The target is a bacterial sulfurtransferase of the TusA family.

Target sequence: MLDGSGLPLTCANLTPLMKERIRELQSGQVLEVLADDPAAREGVPAWSRLTGNELLATVELDADRTRFYLRKK

Starting antibody Fv, with VH and VL each numbered sequentially: VH: QVQLVESGGGLVQPGGSLRLSCAASGLTFSSYHMNWVRQAPGKGLEWVSVIFTDGDALYADSVKGRFTISRHNSKNTLYLEMNSLRPEDTAVYYCARPPPGTIFALDVWGQGTTVTVSS VL: DIQLTQSPSSLSASVGDRVTITCQASQDIRDLLNWYQQKPGKAPKLLIYDATSLQTGVPSRFSASGSGTDFTFTISSLQPEDIATYYCQHASVTNPNLITFGGGTKVEIK

Modelled complex:
């Protein structure tokens, strides 16, 4: 298991923050993303497909909050 | 040396309550998501619950509404409050953790504490 | 929910034998499968993570392969200290369980 780190992210700025954080990782390392906007449940998978960073898991905490686990390509 | 040590197991009647503790040492406890995993006598491993570093929690369906996971980061301690206990909750209860910032593999385990629920 | 089916449930082999255990997932789980060893009376110990990666300090006679739905765990030359039950495990978002274990494979020396 590669050591990854995530930051709580809110709506509207999620994509720029994911881009910035994933640049700091090595290939194969995992980024944990906490989002409190339900729109992330469509937006983060779309970003994964667009960039090629692999979405490993989506953990729905409640109606609004989600943890995402992305592996850098 | 990273070490997890469970305690608080015992014999309890159906419908009773019990609180388990897991004392952590040799790590920055607040950086780890923490899990409970149980094993009934002669049976396989069953995941029970996770508590994330920020206090969010998830539970297996078999324990939802009866069990509460919690953590006290300054005491390096994980807890499991078990209410409305049933005979099928009889098991060895392990605390376990993945590497920081992940949920996938459990690379450190305690030795377990035994809970017996019987009349 | 994702189910993990291990085969066989038990086996008996001689010291020095090659031992193979399989784990089948009910859905494609890519490489997100881990293997544990549990000796009698002890806690589980992580041996293999991400389908093929050997955990630090684990002897090289242990290996694993597979991706998708079909996974294999191998002990190249069984040793007396390898008597244990072996479990596969997956973690993902599934309702009701975040973490799923296979049923286990008990390995004995004959």

All structures and outcomes here come from computational prediction, and none has been confirmed by experiment.

## Variant 1: VH 33, 58 and 102

With asparagine in place of VH His33, histidine in place of Leu58 and phenylalanine in place of Thr102, the complex is predicted to be greatly destabilized. In the parent sequence, His33 hydrogen-bonds to target Glu32, while the other two residues only graze the target. The variant has no reliable binding pose, so the harm cannot be traced to any one edit.

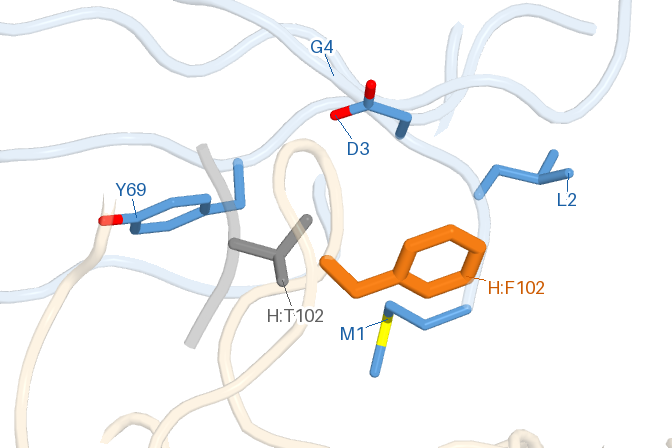
Phenylalanine in place of VH Thr102, overlaid on the parent pose near target Gly4 and Tyr69, with the old side chain gray, the new one orange and target residues blue. Throughout, dashed lines are the polar contacts of just the one model drawn; some don't hold up in repeat predictions, and the text doesn't count them.

## Variant 2: VH 56

Proline in place of VH Asp56 is predicted to be tolerated. Proline keeps the packing against target Leu61 but cannot form the aspartate's salt bridge to Arg65. That charge pair therefore seems dispensable here. With no gain, the parent sequence stays.

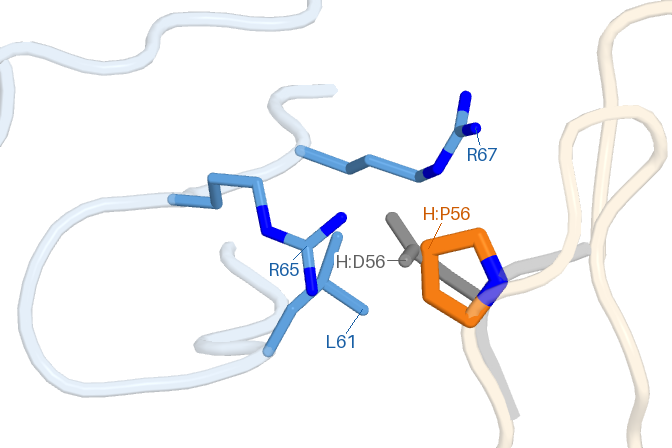
Proline in place of VH Asp56, beside target Leu61, Arg65 and Arg67.

## Variant 3: VH 52, 99, 101 and 104

This variant puts aspartate in place of VH Phe52, methionine in place of Pro99, aspartate in place of Gly101 and proline in place of Phe104. It is predicted to bind far more weakly, and no dependable pose emerges. In the parent, Phe52 rests on target Leu61 and Arg67, and Phe104 on Leu56, Ala57 and Tyr69. Removing both rings plausibly strips away important nonpolar contact, though the other edits may contribute.

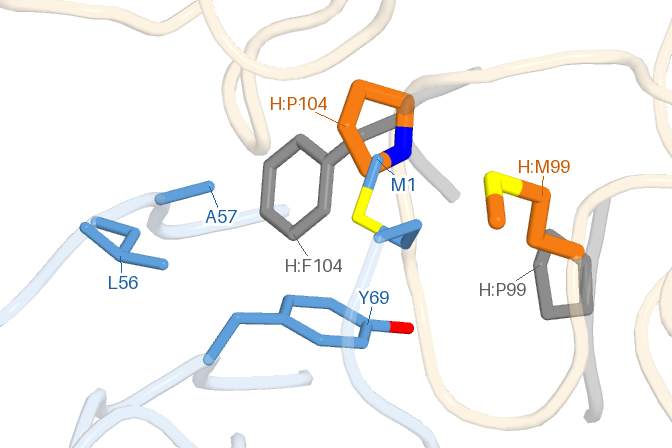
Proline in place of VH Phe104 and methionine in place of Pro99, overlaid on the parent pose near target Leu56, Ala57 and Tyr69.

## Variant 4: VH 31, 52 and 101

Aspartate in place of VH Ser31, tryptophan in place of Phe52 and asparagine in place of Gly101 are together predicted to be advantageous. Tryptophan keeps the contacts with target Leu61 and Arg67, reaches Val59 and hydrogen-bonds to Tyr69, as suits a larger ring system with an NH donor. Asn101 packs against target Gly6, VH Asp56 gains a salt bridge to Arg67, and Asp31 makes no lasting contact. Tryptophan is an appealing explanation but is not tested alone. This variant becomes the parent sequence.

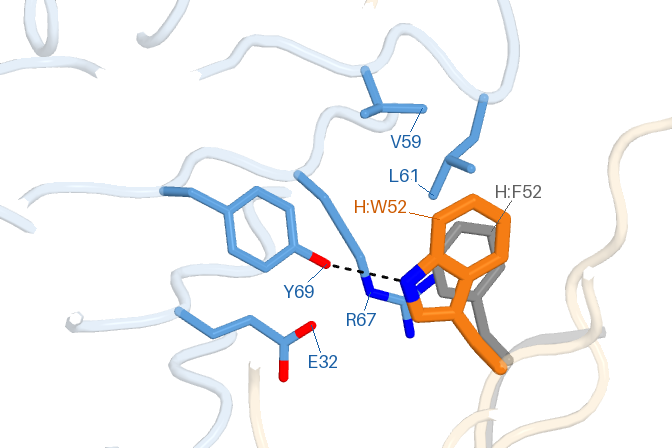
Tryptophan in place of VH Phe52, among target Val59, Leu61, Arg67 and Tyr69.

## Variant 5: VL 93

Predicted binding is essentially unchanged with proline in place of VL Val93. Both small, nonpolar side chains lie against target Ala57 and Thr58, which probably makes them interchangeable in this setting. The parent keeps valine.

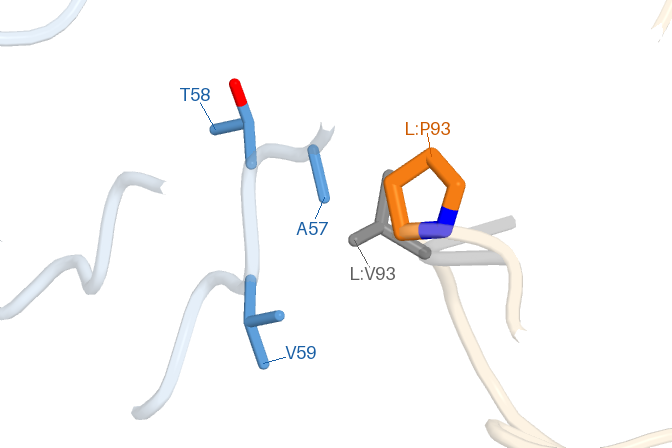
Proline in place of VL Val93, next to target Ala57, Thr58 and Val59.

## Variant 6: VH 54 and 103, VL 32

Leucine in place of VH Asp54, valine in place of VH Ile103 and valine in place of VL Leu32 are predicted to be severely damaging as a set. Position 54 trades a salt bridge with target Arg67 for packing on Met1. Position 103 moves from Tyr69 to Leu56, which VL Val32 still touches. The pose shifts, and VH Asp56 loses its salt bridge to Arg65. Lost charge pairing and shorter hydrophobic side chains could both be responsible.

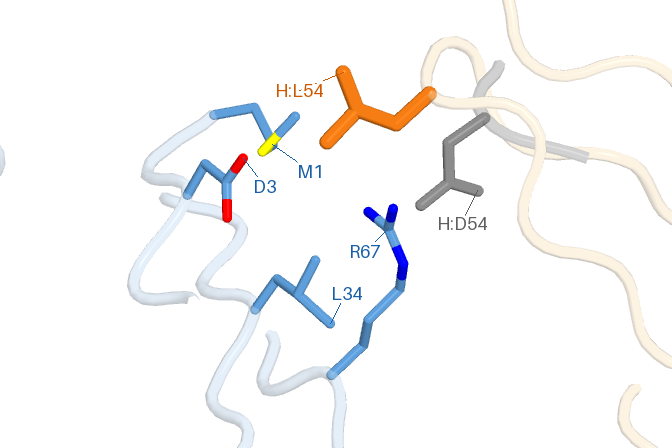
Leucine in place of VH Asp54, near target Met1 and Arg67.

## Variant 7: VL 49

Leucine in place of VL Tyr49 is predicted to weaken binding. This framework tyrosine lies against target Met1 and Leu2, whereas leucine makes no persistent contact, perhaps for lack of reach. VH Asn101 and Thr102 also lose their packing, and new hydrogen bonds from VH Trp52 and Asn101 apparently fail to compensate. The tyrosine stays.

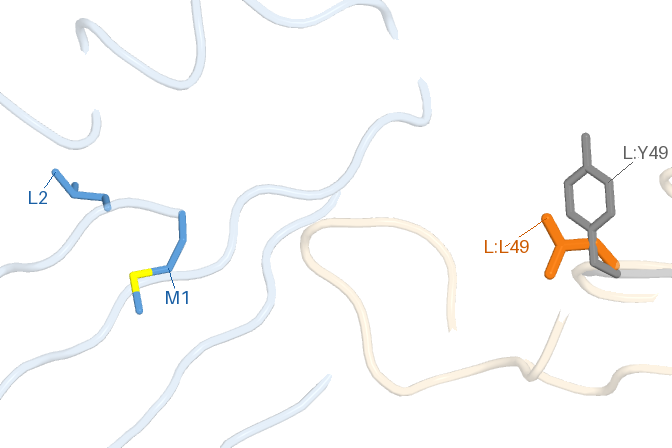
Leucine in place of VL Tyr49, beside target Met1 and Leu2.

## Variant 8: VH 104, VL 30, 31 and 34

Here leucine in place of VH Phe104 accompanies isoleucine in place of VL Arg30, alanine in place of VL Asp31 and arginine in place of VL Asn34. The combination is predicted to destabilize the complex. Leu104 keeps target Leu56 but loses Ala57 and Tyr69. The nonpolar residues at VL 30 and 31 give up salt bridges to Glu54 and Arg71, along with Arg30's backbone hydrogen bonds, and Arg34 finds no partner. The pose shifts, and contacts gained elsewhere do not appear to offset these losses.

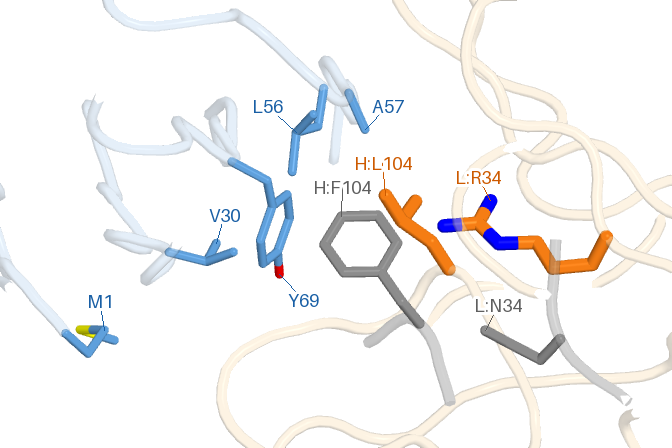
Leucine in place of VH Phe104 and arginine in place of VL Asn34, with target Leu56, Ala57 and Tyr69.

## Variant 9: VH 98, VL 53, 93 and 95

With glutamate in place of VH Pro98, threonine in place of VL Ser53, proline in place of VL Val93 and threonine in place of VL Asn95, the antibody is predicted to bind more tightly. Of these, only Pro93 holds steady contact with the target, at Ala57 and Val59. The pose shifts: VH His33 packs against Glu32, and VH Asn101 leaves Gly6 to pack on Gln29 and form a backbone-to-backbone hydrogen bond with Val30. VH Thr102 loses its packing on Val30, and Phe104 on Leu56.

Since Pro93 alone was neutral, the gain probably involves the other edits, perhaps through loop shape. This variant is the new parent sequence.

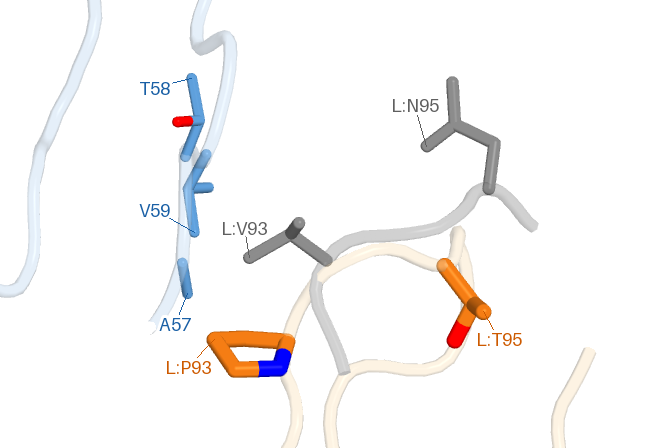
Proline in place of VL Val93 and threonine in place of Asn95, near target Ala57, Thr58 and Val59.

## Variant 10: VL 30

Glycine in place of VL Arg30 is predicted to be highly damaging. The arginine packs against target Glu54, forms a salt bridge with it and hydrogen-bonds to the backbone of Leu55 and Leu56. Glycine retains none of this. The single edit suggests that Arg30 is an anchor, its long cationic side chain serving both a carboxylate and backbone oxygens.

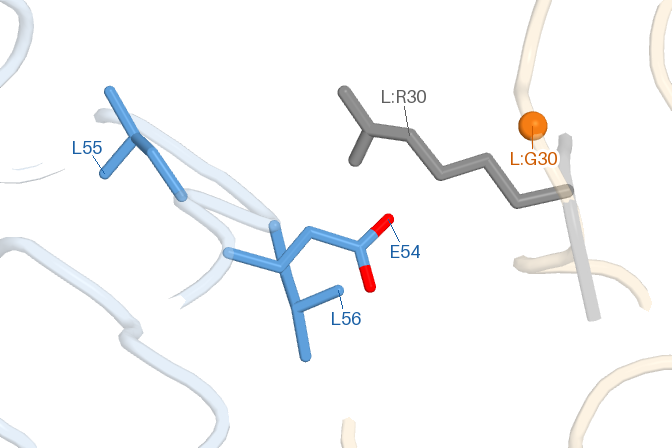
Glycine in place of VL Arg30, opposite target Glu54, Leu55 and Leu56.

## Variant 11: VH 105

Threonine in place of VH Ala105 is predicted to stabilize the complex. Neither residue makes steady contact with the target, although VL Arg30 now packs against target Leu56. The contacts do not really explain the gain, which may reflect indirect support of CDR-H3. Thr105 is carried into the parent sequence.

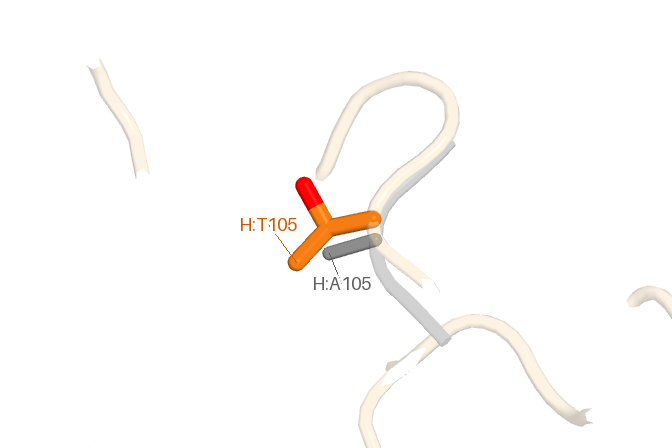
Threonine in place of VH Ala105, with no target residue close enough to show.

## Variant 12: VL 31

Tyrosine in place of VL Asp31 is predicted to be tolerated, with no clear gain. The salt bridge to target Arg71 gives way to hydrogen bonds with Glu54 and Arg71 and packing on Glu54. Meanwhile VL Asp50 takes over the charge pairing with Arg71, which may explain the even trade. The parent retains aspartate.

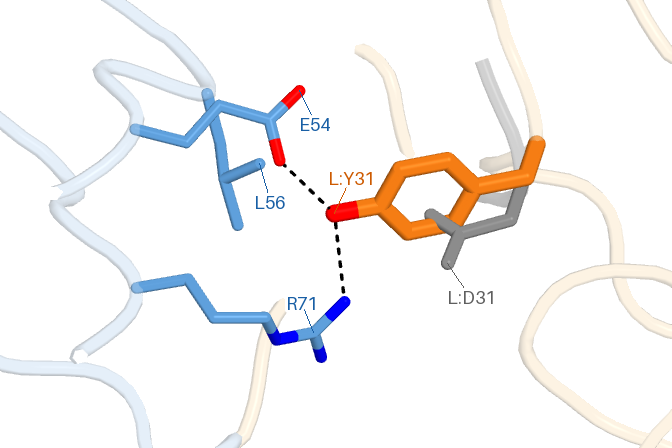
Tyrosine in place of VL Asp31, near target Glu54 and Arg71.

## Variant 13: VH 104, VL 32, 50 and 93

Much weaker binding is predicted for leucine in place of VH Phe104 combined with proline in place of VL Leu32, methionine in place of VL Asp50 and arginine in place of VL Pro93. Leu104 still meets target Tyr69, and Met50 gains Val30 and Leu56. However, Pro32 lets go of Leu56, and Arg93 abandons Ala57 and Val59 to brush Thr58. VH Asp56 also loses its salt bridge to Arg67. Disrupted VL packing on the nonpolar surface is a plausible cause, though no edit is isolated.

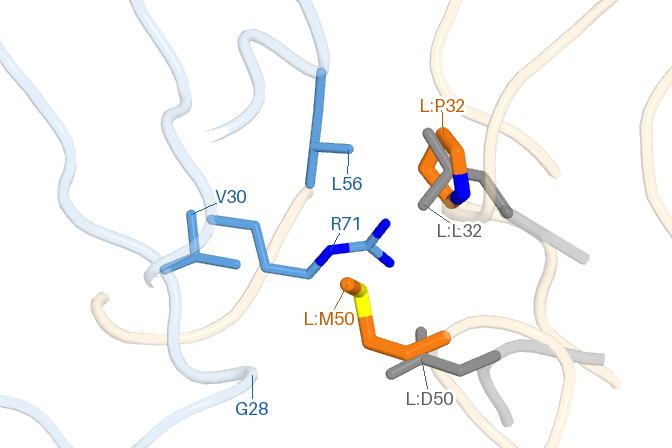
Methionine in place of VL Asp50 and proline in place of Leu32, near target Val30, Leu56 and Arg71.

## Variant 14: VH 102, 103 and 104

Valine in place of VH Thr102, valine in place of Ile103 and methionine in place of Phe104 are predicted to destabilize the complex sharply. Yet Val102 remains peripheral, Val103 keeps target Leu56 and Tyr69 while adding Val30, and Met104 keeps Tyr69. These contacts do not account for so large a loss. Side-chain shape may matter in this loop beyond hydrophobicity alone.

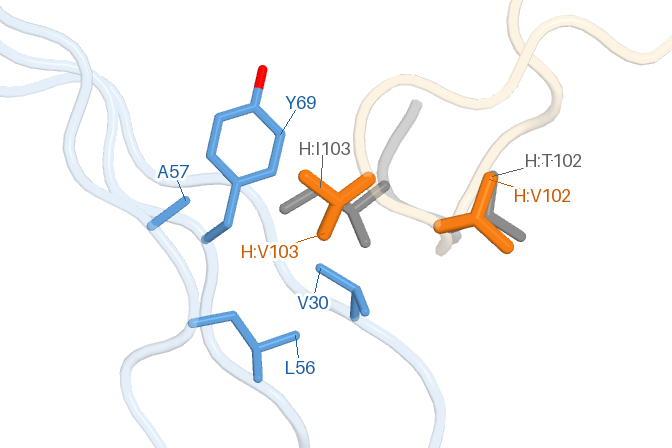
Valines in place of VH Ile103 and Thr102, near target Val30, Leu56 and Tyr69.

## Variant 15: VH 33

Arginine in place of VH His33 is predicted to be damaging. Histidine packs against target Glu32 and hydrogen-bonds to it, while arginine forms a salt bridge instead. Several nearby VH residues gain contacts, though Asp54 loses target Met1. The compact ring may simply fit better, so a complementary charge need not be an improvement.

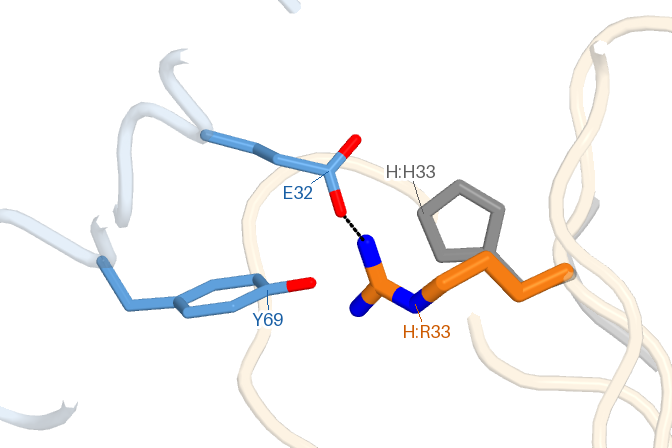
Arginine in place of VH His33, beside target Glu32 and Tyr69.

## Variant 16: VH 33 and 53, VL 30 and 93

A variant with leucine in place of VH His33, glutamate in place of VH Thr53, glutamate in place of VL Arg30 and isoleucine in place of VL Pro93 is predicted to bind far more weakly. Its pose is too uncertain to read. In the parent geometry, Leu33 could not hydrogen-bond to target Glu32, and Glu30 would face the like charge of Glu54. Either could contribute, consistent with the single edits at those positions.

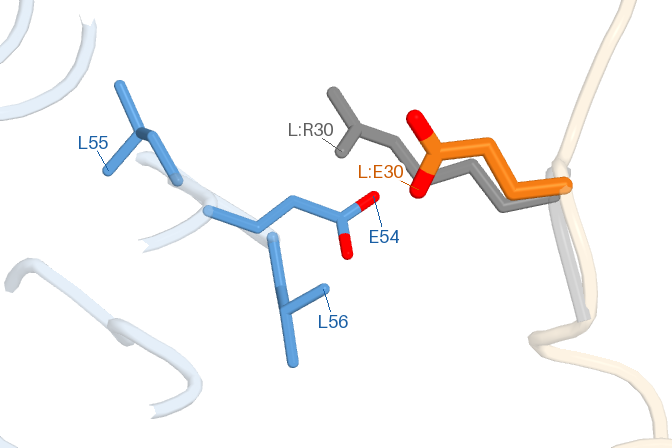
Glutamate in place of VL Arg30, shown with target Glu54, Leu55 and Leu56.

## Variant 17: VH 56, VL 32 and 98

Threonine in place of VH Asp56, asparagine in place of VL Leu32 and glycine in place of VL Leu98 are jointly predicted to be very damaging. Thr56 exchanges salt bridges with target Arg65 and Arg67 for packing on Leu61 and a hydrogen bond to Arg67. Polar Asn32 only skims Leu56, which VL Arg30 also stops packing against, and Gly98 loses a light touch on Val59. Proline was tolerated at VH 56, albeit in an earlier parent, so the lost nonpolar VL contacts may matter more.

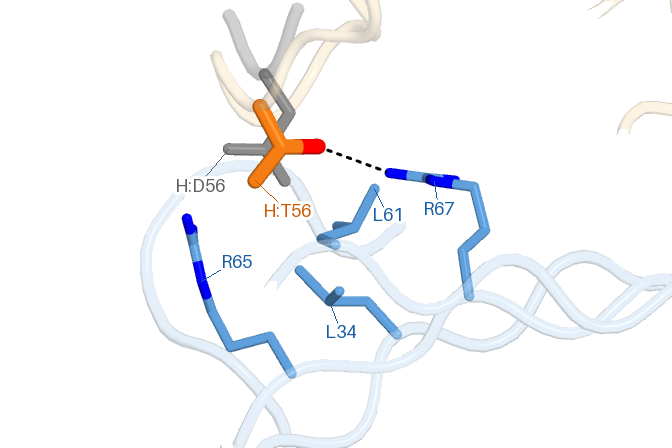
Threonine in place of VH Asp56, near target Leu61, Arg65 and Arg67.

## What the target wants

The best design overall is variant 11, predicted to bind far more tightly than the start, with a confidently modelled interface. It carries Asp31, Trp52, Glu98, Asn101 and Thr105 in VH, and Thr53, Pro93 and Thr95 in VL.

Final sequence: VH: QVQLVESGGGLVQPGGSLRLSCAASGLTFSDYHMNWVRQAPGKGLEWVSVIWTDGDALYADSVKGRFTISRHNSKNTLYLEMNSLRPEDTAVYYCAREPPNTIFTLDVWGQGTTVTVSS VL: DIQLTQSPSSLSASVGDRVTITCQASQDIRDLLNWYQQKPGKAPKLLIYDATTLQTGVPSRFSASGSGTDFTFTISSLQPEDIATYYCQHASPTTPNLITFGGGTKVEIK

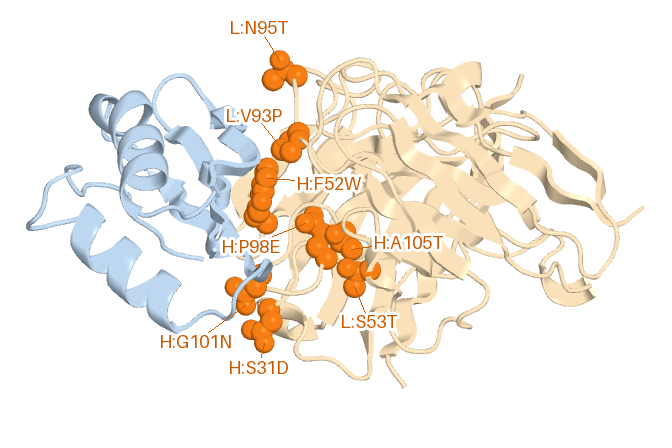
The final complex, with the target pale blue, the binder pale orange and side chains that differ from the start as orange spheres.

The predictions favor nonpolar coverage of the target's strands. That means a large aromatic at VH 52 over Val59, Leu61 and Arg67, VH Ile103 and Phe104 against Tyr69, VL Leu32 on Leu56, and a small nonpolar residue at VL 93 on Ala57. Much of this evidence comes from combined edits.

Single edits support arginine at VL 30 for target Glu54 and the adjacent backbone, histidine over arginine at VH 33 for Glu32, and tyrosine over leucine at VL 49. VH Asp54, VH Asp56 and VL Asp31 pair with target arginines, though the latter two each tolerate a replacement. VH Asn101 adds backbone bonding to Val30, and residues without direct contact, such as VH Thr105, can also help.

The predictions argue against removing VL Arg30, shrinking the hydrophobic side chains of CDR-H3 together, or giving up packing on target Leu56 and Tyr69.